Designing a minibinder against a fungal translationally-controlled tumor protein homolog

The target is the translationally-controlled tumor protein homolog from Dikarya: MIIYNDIFSGDELLSDAYDLKLVDDVIYEADCAMVKVGGDNIDIGANPSAEDGDDDVEDGSEIVNNVVHSFRLQPTGFDKKSFVTYIKAYMKAVKAKLSESDPEAVPVFEKGAQAYVKKVIGSFKDWEFFTGESMDPDAMIIMLNYREDGTTPFVAIWKHGVKAEKI

The starting binder has 81 residues: QRSREELREELAEIFRALLAYEEILRERYGMDDDFDFDGEFYADIFEIFAEDGDFDEDELEDLFELFLRHFEEFLEEVRRQ

The two are predicted to dock like this:
Amino acid sequence: MIIYNDIFSGDELLSDAYDLKLVDDVIYEADCAMVKVGGDNIDIGANPSAEDGDDDVEDGSEIVNNVVHSFRLQPTGFDKKSFVTYIKAYMKAVKAKLSESDPEAVPVFEKGAQAYVKKVIGSFKDWEFFTGESMDPDAMIIMLNYREDGTTPFVAIWKHGVKAEKI
Amino acid sequence: QRSREELREELAEIFRALLAYEEILRERYGMDDDFDFDGEFYADIFEIFAEDGDFDEDELEDLFELFLRHFEEFLEEVRRQ
């Protein structure tokens, strides 16, 4: 099993239990699922009909994103200005590490990162943002969106912002 | 009384002029700025905001402010050459 740890905070962000797709040479995208967690669990039996519009029925369970829940990712928020400010500083920090460890990756990272960030900004209202468990503001911000079907969530993490660790 | 479109066009002209000046300075001093996104990145982001057509003027001015800070940092680097 491979865990992807944030190179700055050390937080666990994702694993190879999820199918990773490399995008723009710099982003791992992984499809998520909405799952039911917690709750009373005492003999609930058949699914209560949530589509009946009966909002008085509550069993204590939640519908959550499986990746967000499993890795204890913490919601955070941005407007366009704060996101551009954050991502400039983050990309500079990643580039500094790459310049020492794998300088040939720097141009690939810069080109791909600019391309992906433009996509995020171009559809900014559609994106949700999370920190890792430690809520380190200088570490990676995990980005979440929905596929074109409108129902399949996915997360995006920076390939060069994680270190793969086999456990 | 300036329309949204006139403001956008005026900021775009200034943006293009500063980007062109940055490119000249980079070429003249052989600069390889690996520390930040370059001015072309900010120009591309500005075009995305402007093309949206439903942009907030405050957001456009905020982005322009960020670009000016990038340009000032770039000029400081030029002075170190």

The site lies on target helices, where hydrophobic V84, M91, V117 and I121 sit among the lysines K80, K81, K88 and K118. The binder faces it with helices 2 and 3 and the loop before helix 2. All structures and binding effects here are computed, and none has been tested by experiment. Each mutant is made from, and compared with, the best design so far, called the baseline.

Is it true that D33I with F41I would leave binding unaffected? No, predicted binding drops sharply. In the baseline, loop residue D33 has no steady target contact, while F41 in helix 2 rests against the target's Q114 and V117. The mutant cannot be placed on the target with confidence. Losing the aromatic ring is the likelier cause, though the two mutations are not separated.

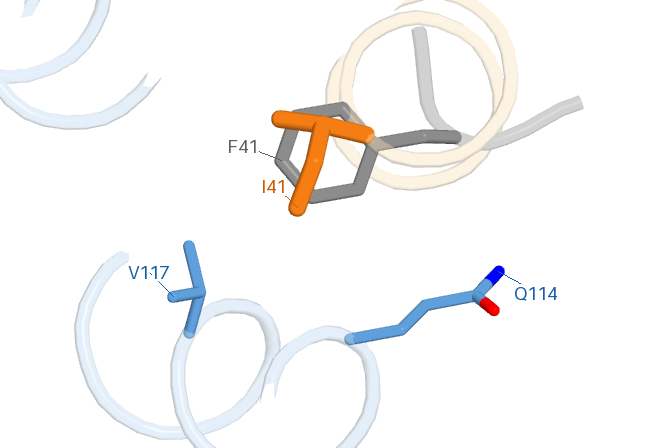
F41I beside target Q114 and V117, with the old side chain gray, the new one orange and target residues blue. In every panel, a dashed line is a polar contact in that particular model; the text follows the consensus of the predictions, so the two can differ.

If we swap in F49I and E59D, does the binder hold on any differently? Yes, it is predicted to hold far better. Position 49 in helix 2 still meets target K80 and I121, and position 59 in helix 3 keeps its salt bridge to K80. The smaller side chains may let the binder settle more comfortably: its F35 gains contact with target M91, K95 and F109, and its D34 no longer sits near the like charge of target E110. This mutant becomes the baseline.

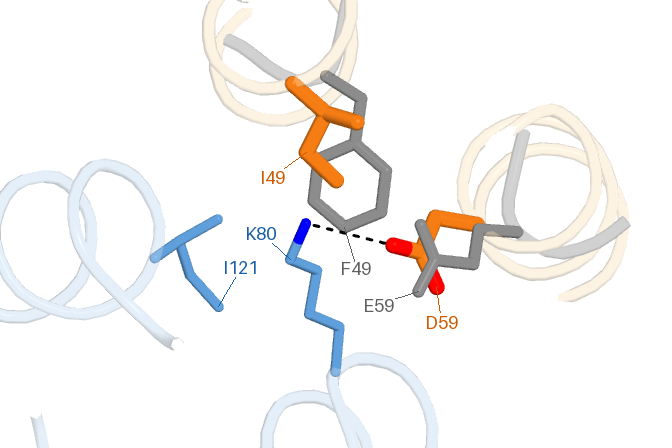
F49I and E59D with target K80 and I121.

Does the mutant with Y42F and I48V, both in helix 2, lose or gain affinity? It loses predicted affinity. Without its hydroxyl, residue 42 touches target K88 but no longer hydrogen-bonds to it, while V48 still reaches target K118 and I121. The binder's D44 and E73 also lose their salt bridges to K118 and K88, so lost polar contacts may explain the decline.

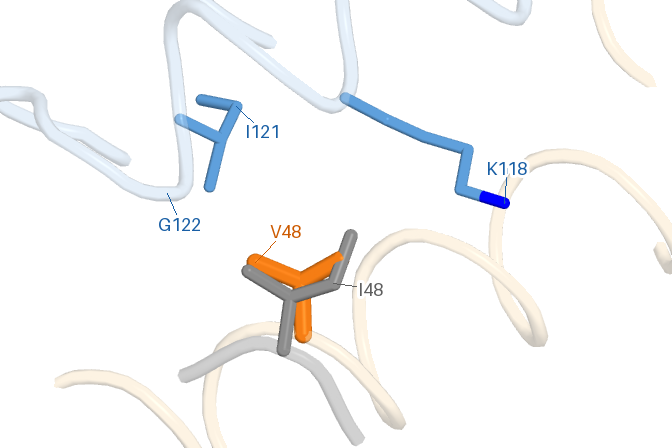
I48V with target K118, I121 and G122.

What verdict would you give L63M? Favourable; modelled binding goes up. The leucine in helix 3 has no consistent target contact, whereas methionine lies against target K80, K81 and V84. Its longer, flexible chain plausibly suits both the valine and the hydrocarbon stems of the lysines. L63M joins the baseline.

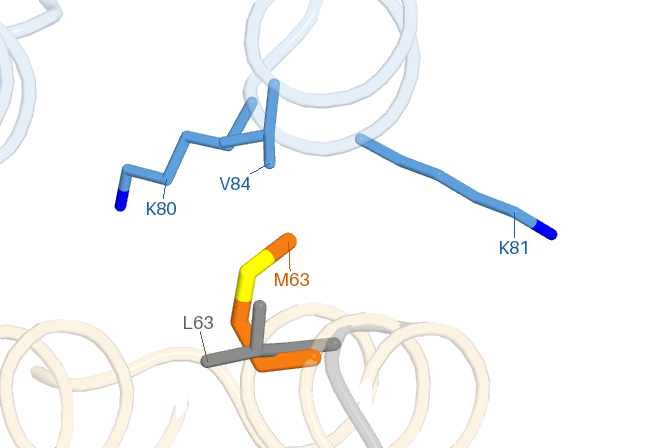
L63M with target K80, K81 and V84.

In the model, do F35L and I45D tighten or loosen the complex? They loosen it greatly, leaving no reliable pose. In this baseline, loop residue F35 only grazes target K95 and E110, but I45 in helix 2 sits against target K118 and I121. Burying a carboxylate beside I121 is probably costly, even with a lysine nearby, although F35L may contribute.

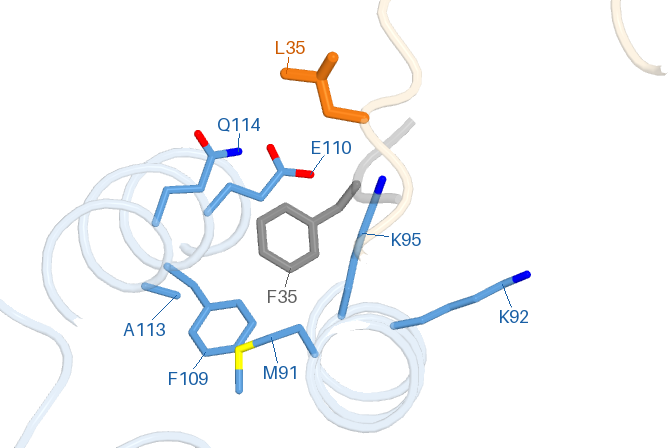
F35L laid onto the earlier design's pose, near target M91, K95, F109 and E110.

Which binds more tightly, the baseline or a mutant with D62W and R69Q in helix 3? The baseline, by a wide predicted margin. Tryptophan keeps the aspartate's contact with target K81 and adds V84, and Q69 brushes target K88 where arginine had no steady partner. But the binder shifts. Despite new salt bridges, its I49 leaves target K80 and I121 and its F37 leaves K88, suggesting that local gains come at the cost of the overall fit.

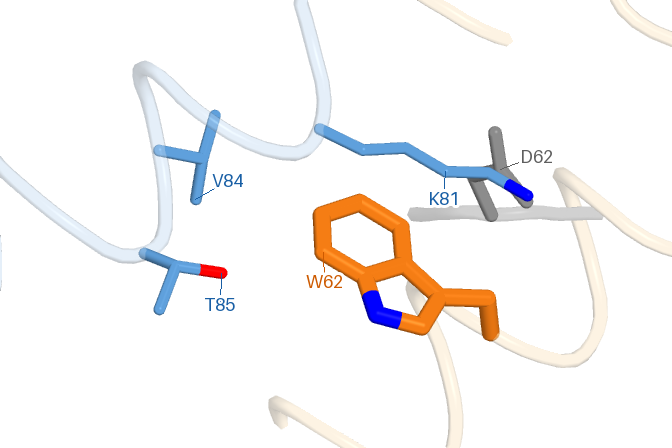
D62W with target K81, V84 and T85.

Would F35Y, D36P and I45K together leave binding unaffected? No, computed binding falls steeply, and no dependable arrangement emerges. In the baseline the two loop residues touch the target only lightly, while I45 covers target K118 and I121. A lysine there would bring positive charge beside K118 and replace a hydrophobic contact, though proline might also distort the loop.

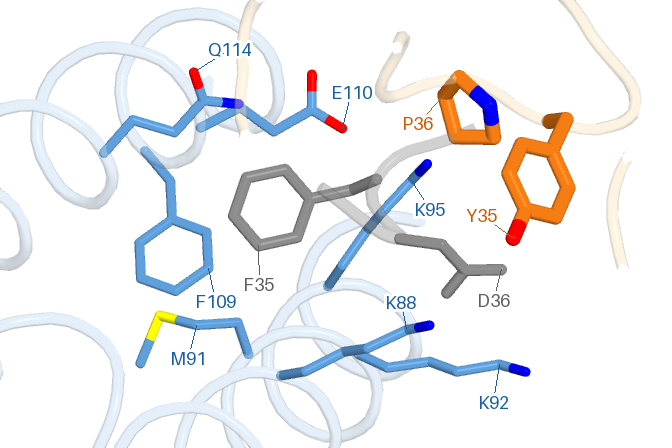
D36P and F35Y laid onto the earlier design's pose, near target M91, K92, K95 and E110.

With E9D, F37K and I48V swapped in, does the binder hold on any differently? Yes, it holds better in the model. Position 9 in helix 1 stays off the target. Loop position 37 gives up contacts with target I87, K88, M91 and Q114, while V48 touches I121 as well as K118. The binder's D38 gains a salt bridge to target K88 and its Y42 reaches V84, perhaps outweighing the bridges lost by binder D44 and E73. I48V has now appeared in both a loss and a gain, so it cannot simply take the credit. All three mutations carry forward.

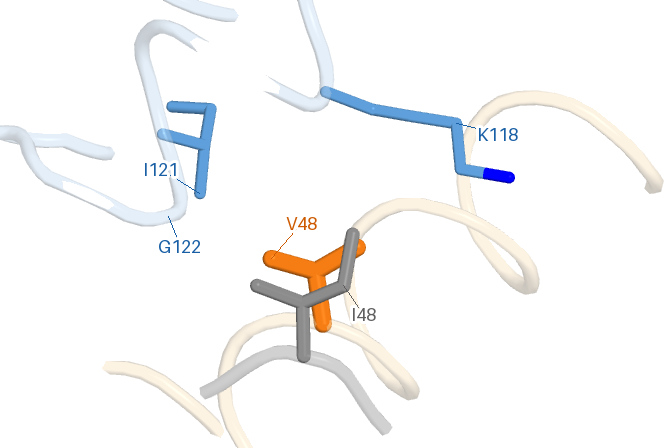
I48V beside target K118, I121 and G122.

Can you tell whether D36S, E40L and L66E lose or gain affinity? They are predicted to lose it. Loop position 36 stays out of contact, and position 40 in helix 2 skims target Q114 either way. In helix 3, however, L66 lies against target K81 and V84, whereas glutamate hardly reaches K81 and T85. Losing that hydrophobic contact may cost more than the loop's new salt bridges to target K95 and E110 return.

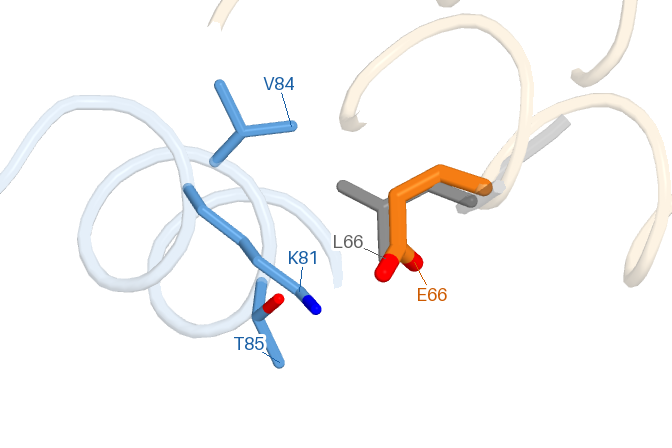
L66E with target K81, V84 and T85.

What is your verdict on H70E? Neutral; predicted binding is about flat. Neither side chain at this helix 3 position steadily engages the target, which fits the result, although the binder's I45 loses touch with target K118. The baseline keeps its histidine.

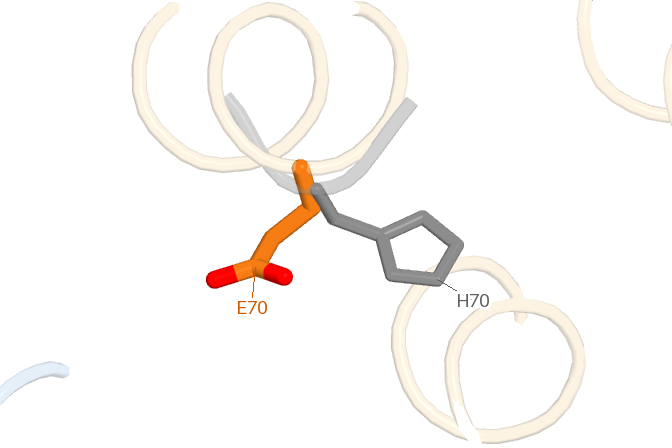
H70E, with no target residue close enough to be drawn.

Do F41D and I45G tighten or loosen the modelled complex? They loosen it severely, and the binder finds no convincing position. In the baseline, F41 now nestles against target K88, M91 and V117, and I45 against K118 and I121. An acid and a glycine strip much of the hydrophobic face from helix 2, and glycine may also weaken the helix itself.

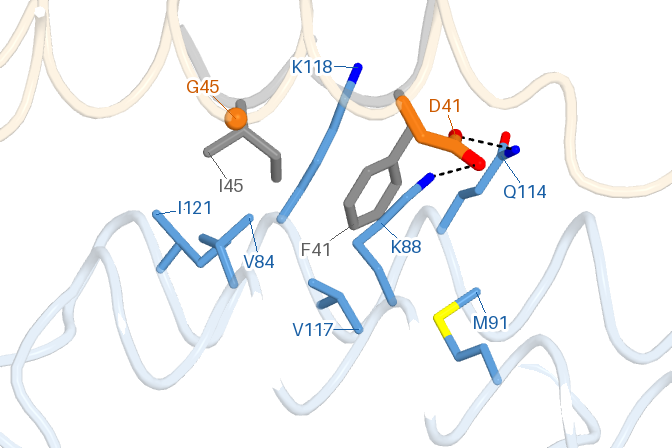
F41D and I45G with target K88, M91, V117, K118 and I121.

Compare a mutant carrying F41L and L66F with the baseline: which binds more tightly? The baseline is expected to, by far. Its F41 contacts target K88, M91 and V117, and its L66 contacts K81 and V84, whereas the mutant has no trustworthy pose. Both replacements are hydrophobic, so size and shape seem to matter at one position or both.

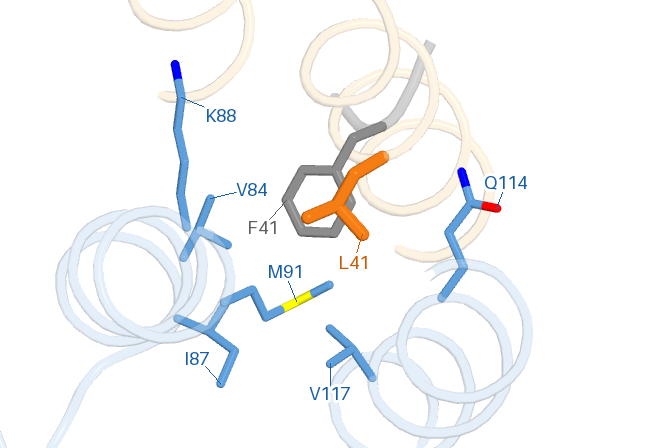
F41L with target V84, K88, M91 and V117.

Is it true that D38E with D59Y would make no difference? No, predicted binding drops heavily, and the binder's placement becomes uncertain. D38 in helix 2 and D59 in helix 3 form salt bridges with target K88 and K80, respectively. Tyrosine removes one charge and glutamate extends the other's reach, and either could upset the pairing.

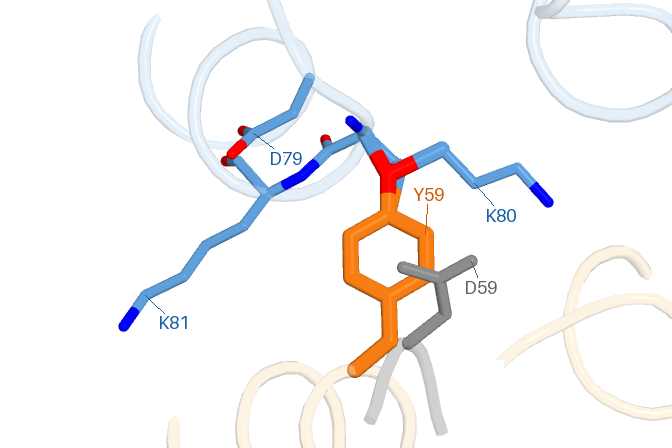
D59Y with target D79, K80 and K81.

If we put D38W, D44N and I49V into helix 2, does the hold change? Yes, the modelled hold is far weaker. W38 lies against target K88 and M91 but cannot keep the salt bridge. N44 loses the hydrogen bond to target Q114 and only grazes K118, while the shorter V49 scarcely reaches target K80 and I121. Several contacts weaken together, so the blame cannot be assigned to one.

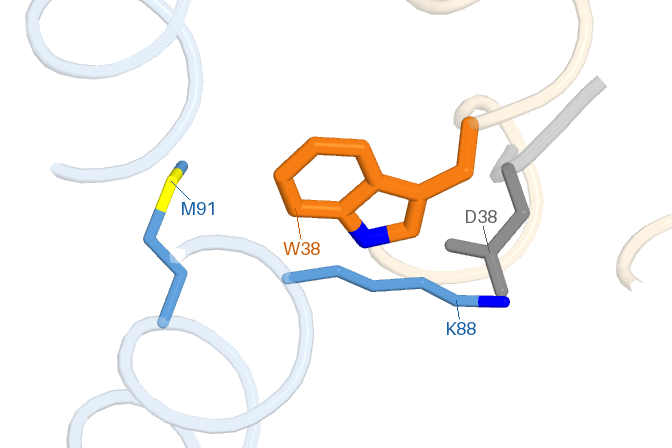
D38W with target K88 and M91.

Does the mutant with D33P and E57V lose or gain affinity? It gains predicted affinity. Neither position 33 in the loop nor 57 in helix 3 has a steady target contact before or after, so the contacts do not explain this. Proline might stiffen the loop, but that is conjecture. Both mutations enter the baseline.

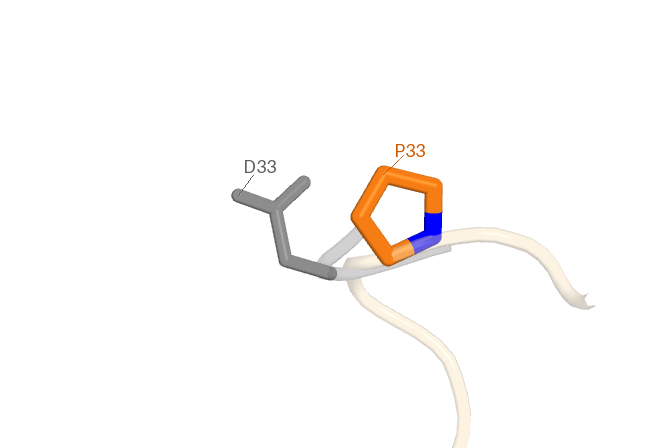
D33P, with no target residue near enough to be drawn.

How would you judge L7I, F41L and H70E together? Unfavourable; computed binding goes down. Position 7 in helix 1 remains off the interface. Residue 41 exchanges target K88, M91 and V117 for Q114 alone, while the previously unengaged position 70 forms a salt bridge with K88. That bridge apparently does not make up for the lost ring.

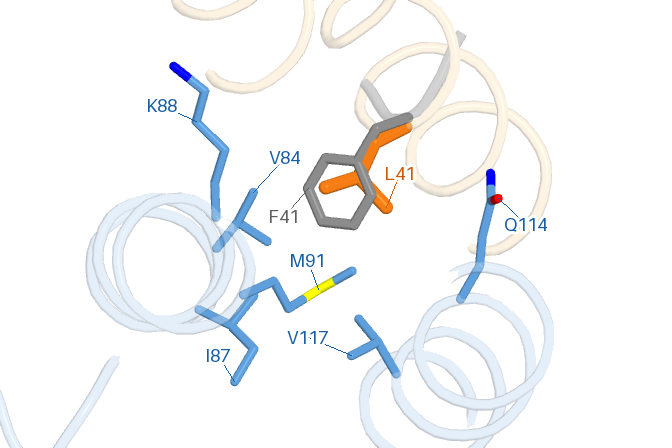
F41L among target K88, M91, Q114 and V117.

Do E13R, F41L and H70E tighten or loosen the modelled complex? They loosen it greatly. Position 13 in helix 1 makes no steady contact either way, E70 again pairs with target K88, and L41 reaches target K88, Q114 and V117 but not M91. The binder's D38 and I49 also lose their packing against target K88 and K80, which suggests a poorer fit along helix 2.

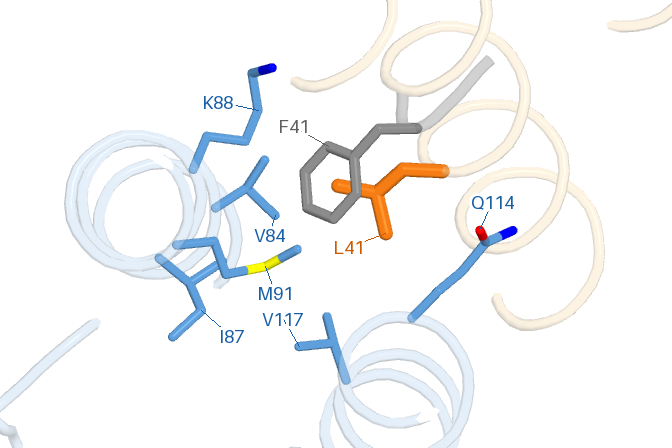
F41L beside target K88, M91, Q114 and V117.

Which binds more tightly, the baseline or the mutant with F41L alone? The baseline, and the predicted gap is large. Leucine touches only target Q114, giving up K88, M91 and V117, and a new contact between binder I45 and target V84 does not compensate. Here the mutation is isolated, so the loss belongs to it. The broad phenyl ring probably spans this patch as leucine cannot, though the contacts leave unclear why the loss is milder alongside L7I and H70E.

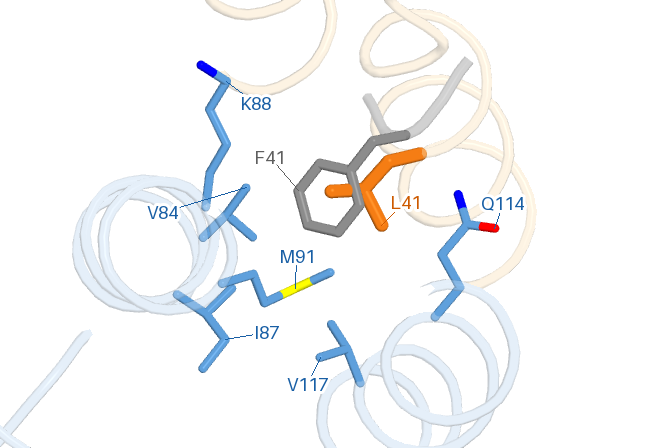
F41L with target I87, K88, M91, Q114 and V117.

The best design overall carries E9D, D33P, F37K, I48V, F49I, E57V, E59D and L63M. It is predicted to bind far better than the start, with a confidently modelled interface.

Its sequence is: QRSREELRDELAEIFRALLAYEEILRERYGMDPDFDKDGEFYADIFEVIAEDGDFDVDDLEDMFELFLRHFEEFLEEVRRQ

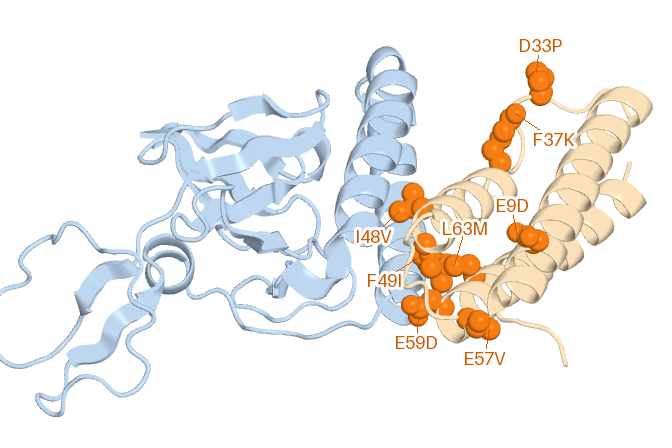
The whole final complex, with the target pale blue, the binder pale orange and side chains that differ from the start as orange spheres.

What, then, does this target want from a binder? The predictions favor a hydrophobic centre of the right shape. On helix 2, that means phenylalanine at 41 against target K88, M91 and V117, with branched I45, V48 and I49 gathered around target I121, and Y42 against V84 and K88. On helix 3, it means methionine at 63 and leucine at 66 over target V84. The evidence is most direct for F41 and M63, since each position is changed on its own; the other preferences are inferred from combined mutations.

Around that centre, the predictions favor acidic side chains facing the target's lysines: binder D38 with K88, D59 with K80, D62 and E65 beside K81, and D44 against K118 while it hydrogen-bonds to Q114. They disfavor replacing the ring at 41 with a smaller side chain, and they count against mutants that put a charge or glycine at 45, an acid at 66, or bulky aromatics in place of the aspartates at 38, 59 and 62. An extra salt bridge does not appear to repay the loss of central hydrophobic packing.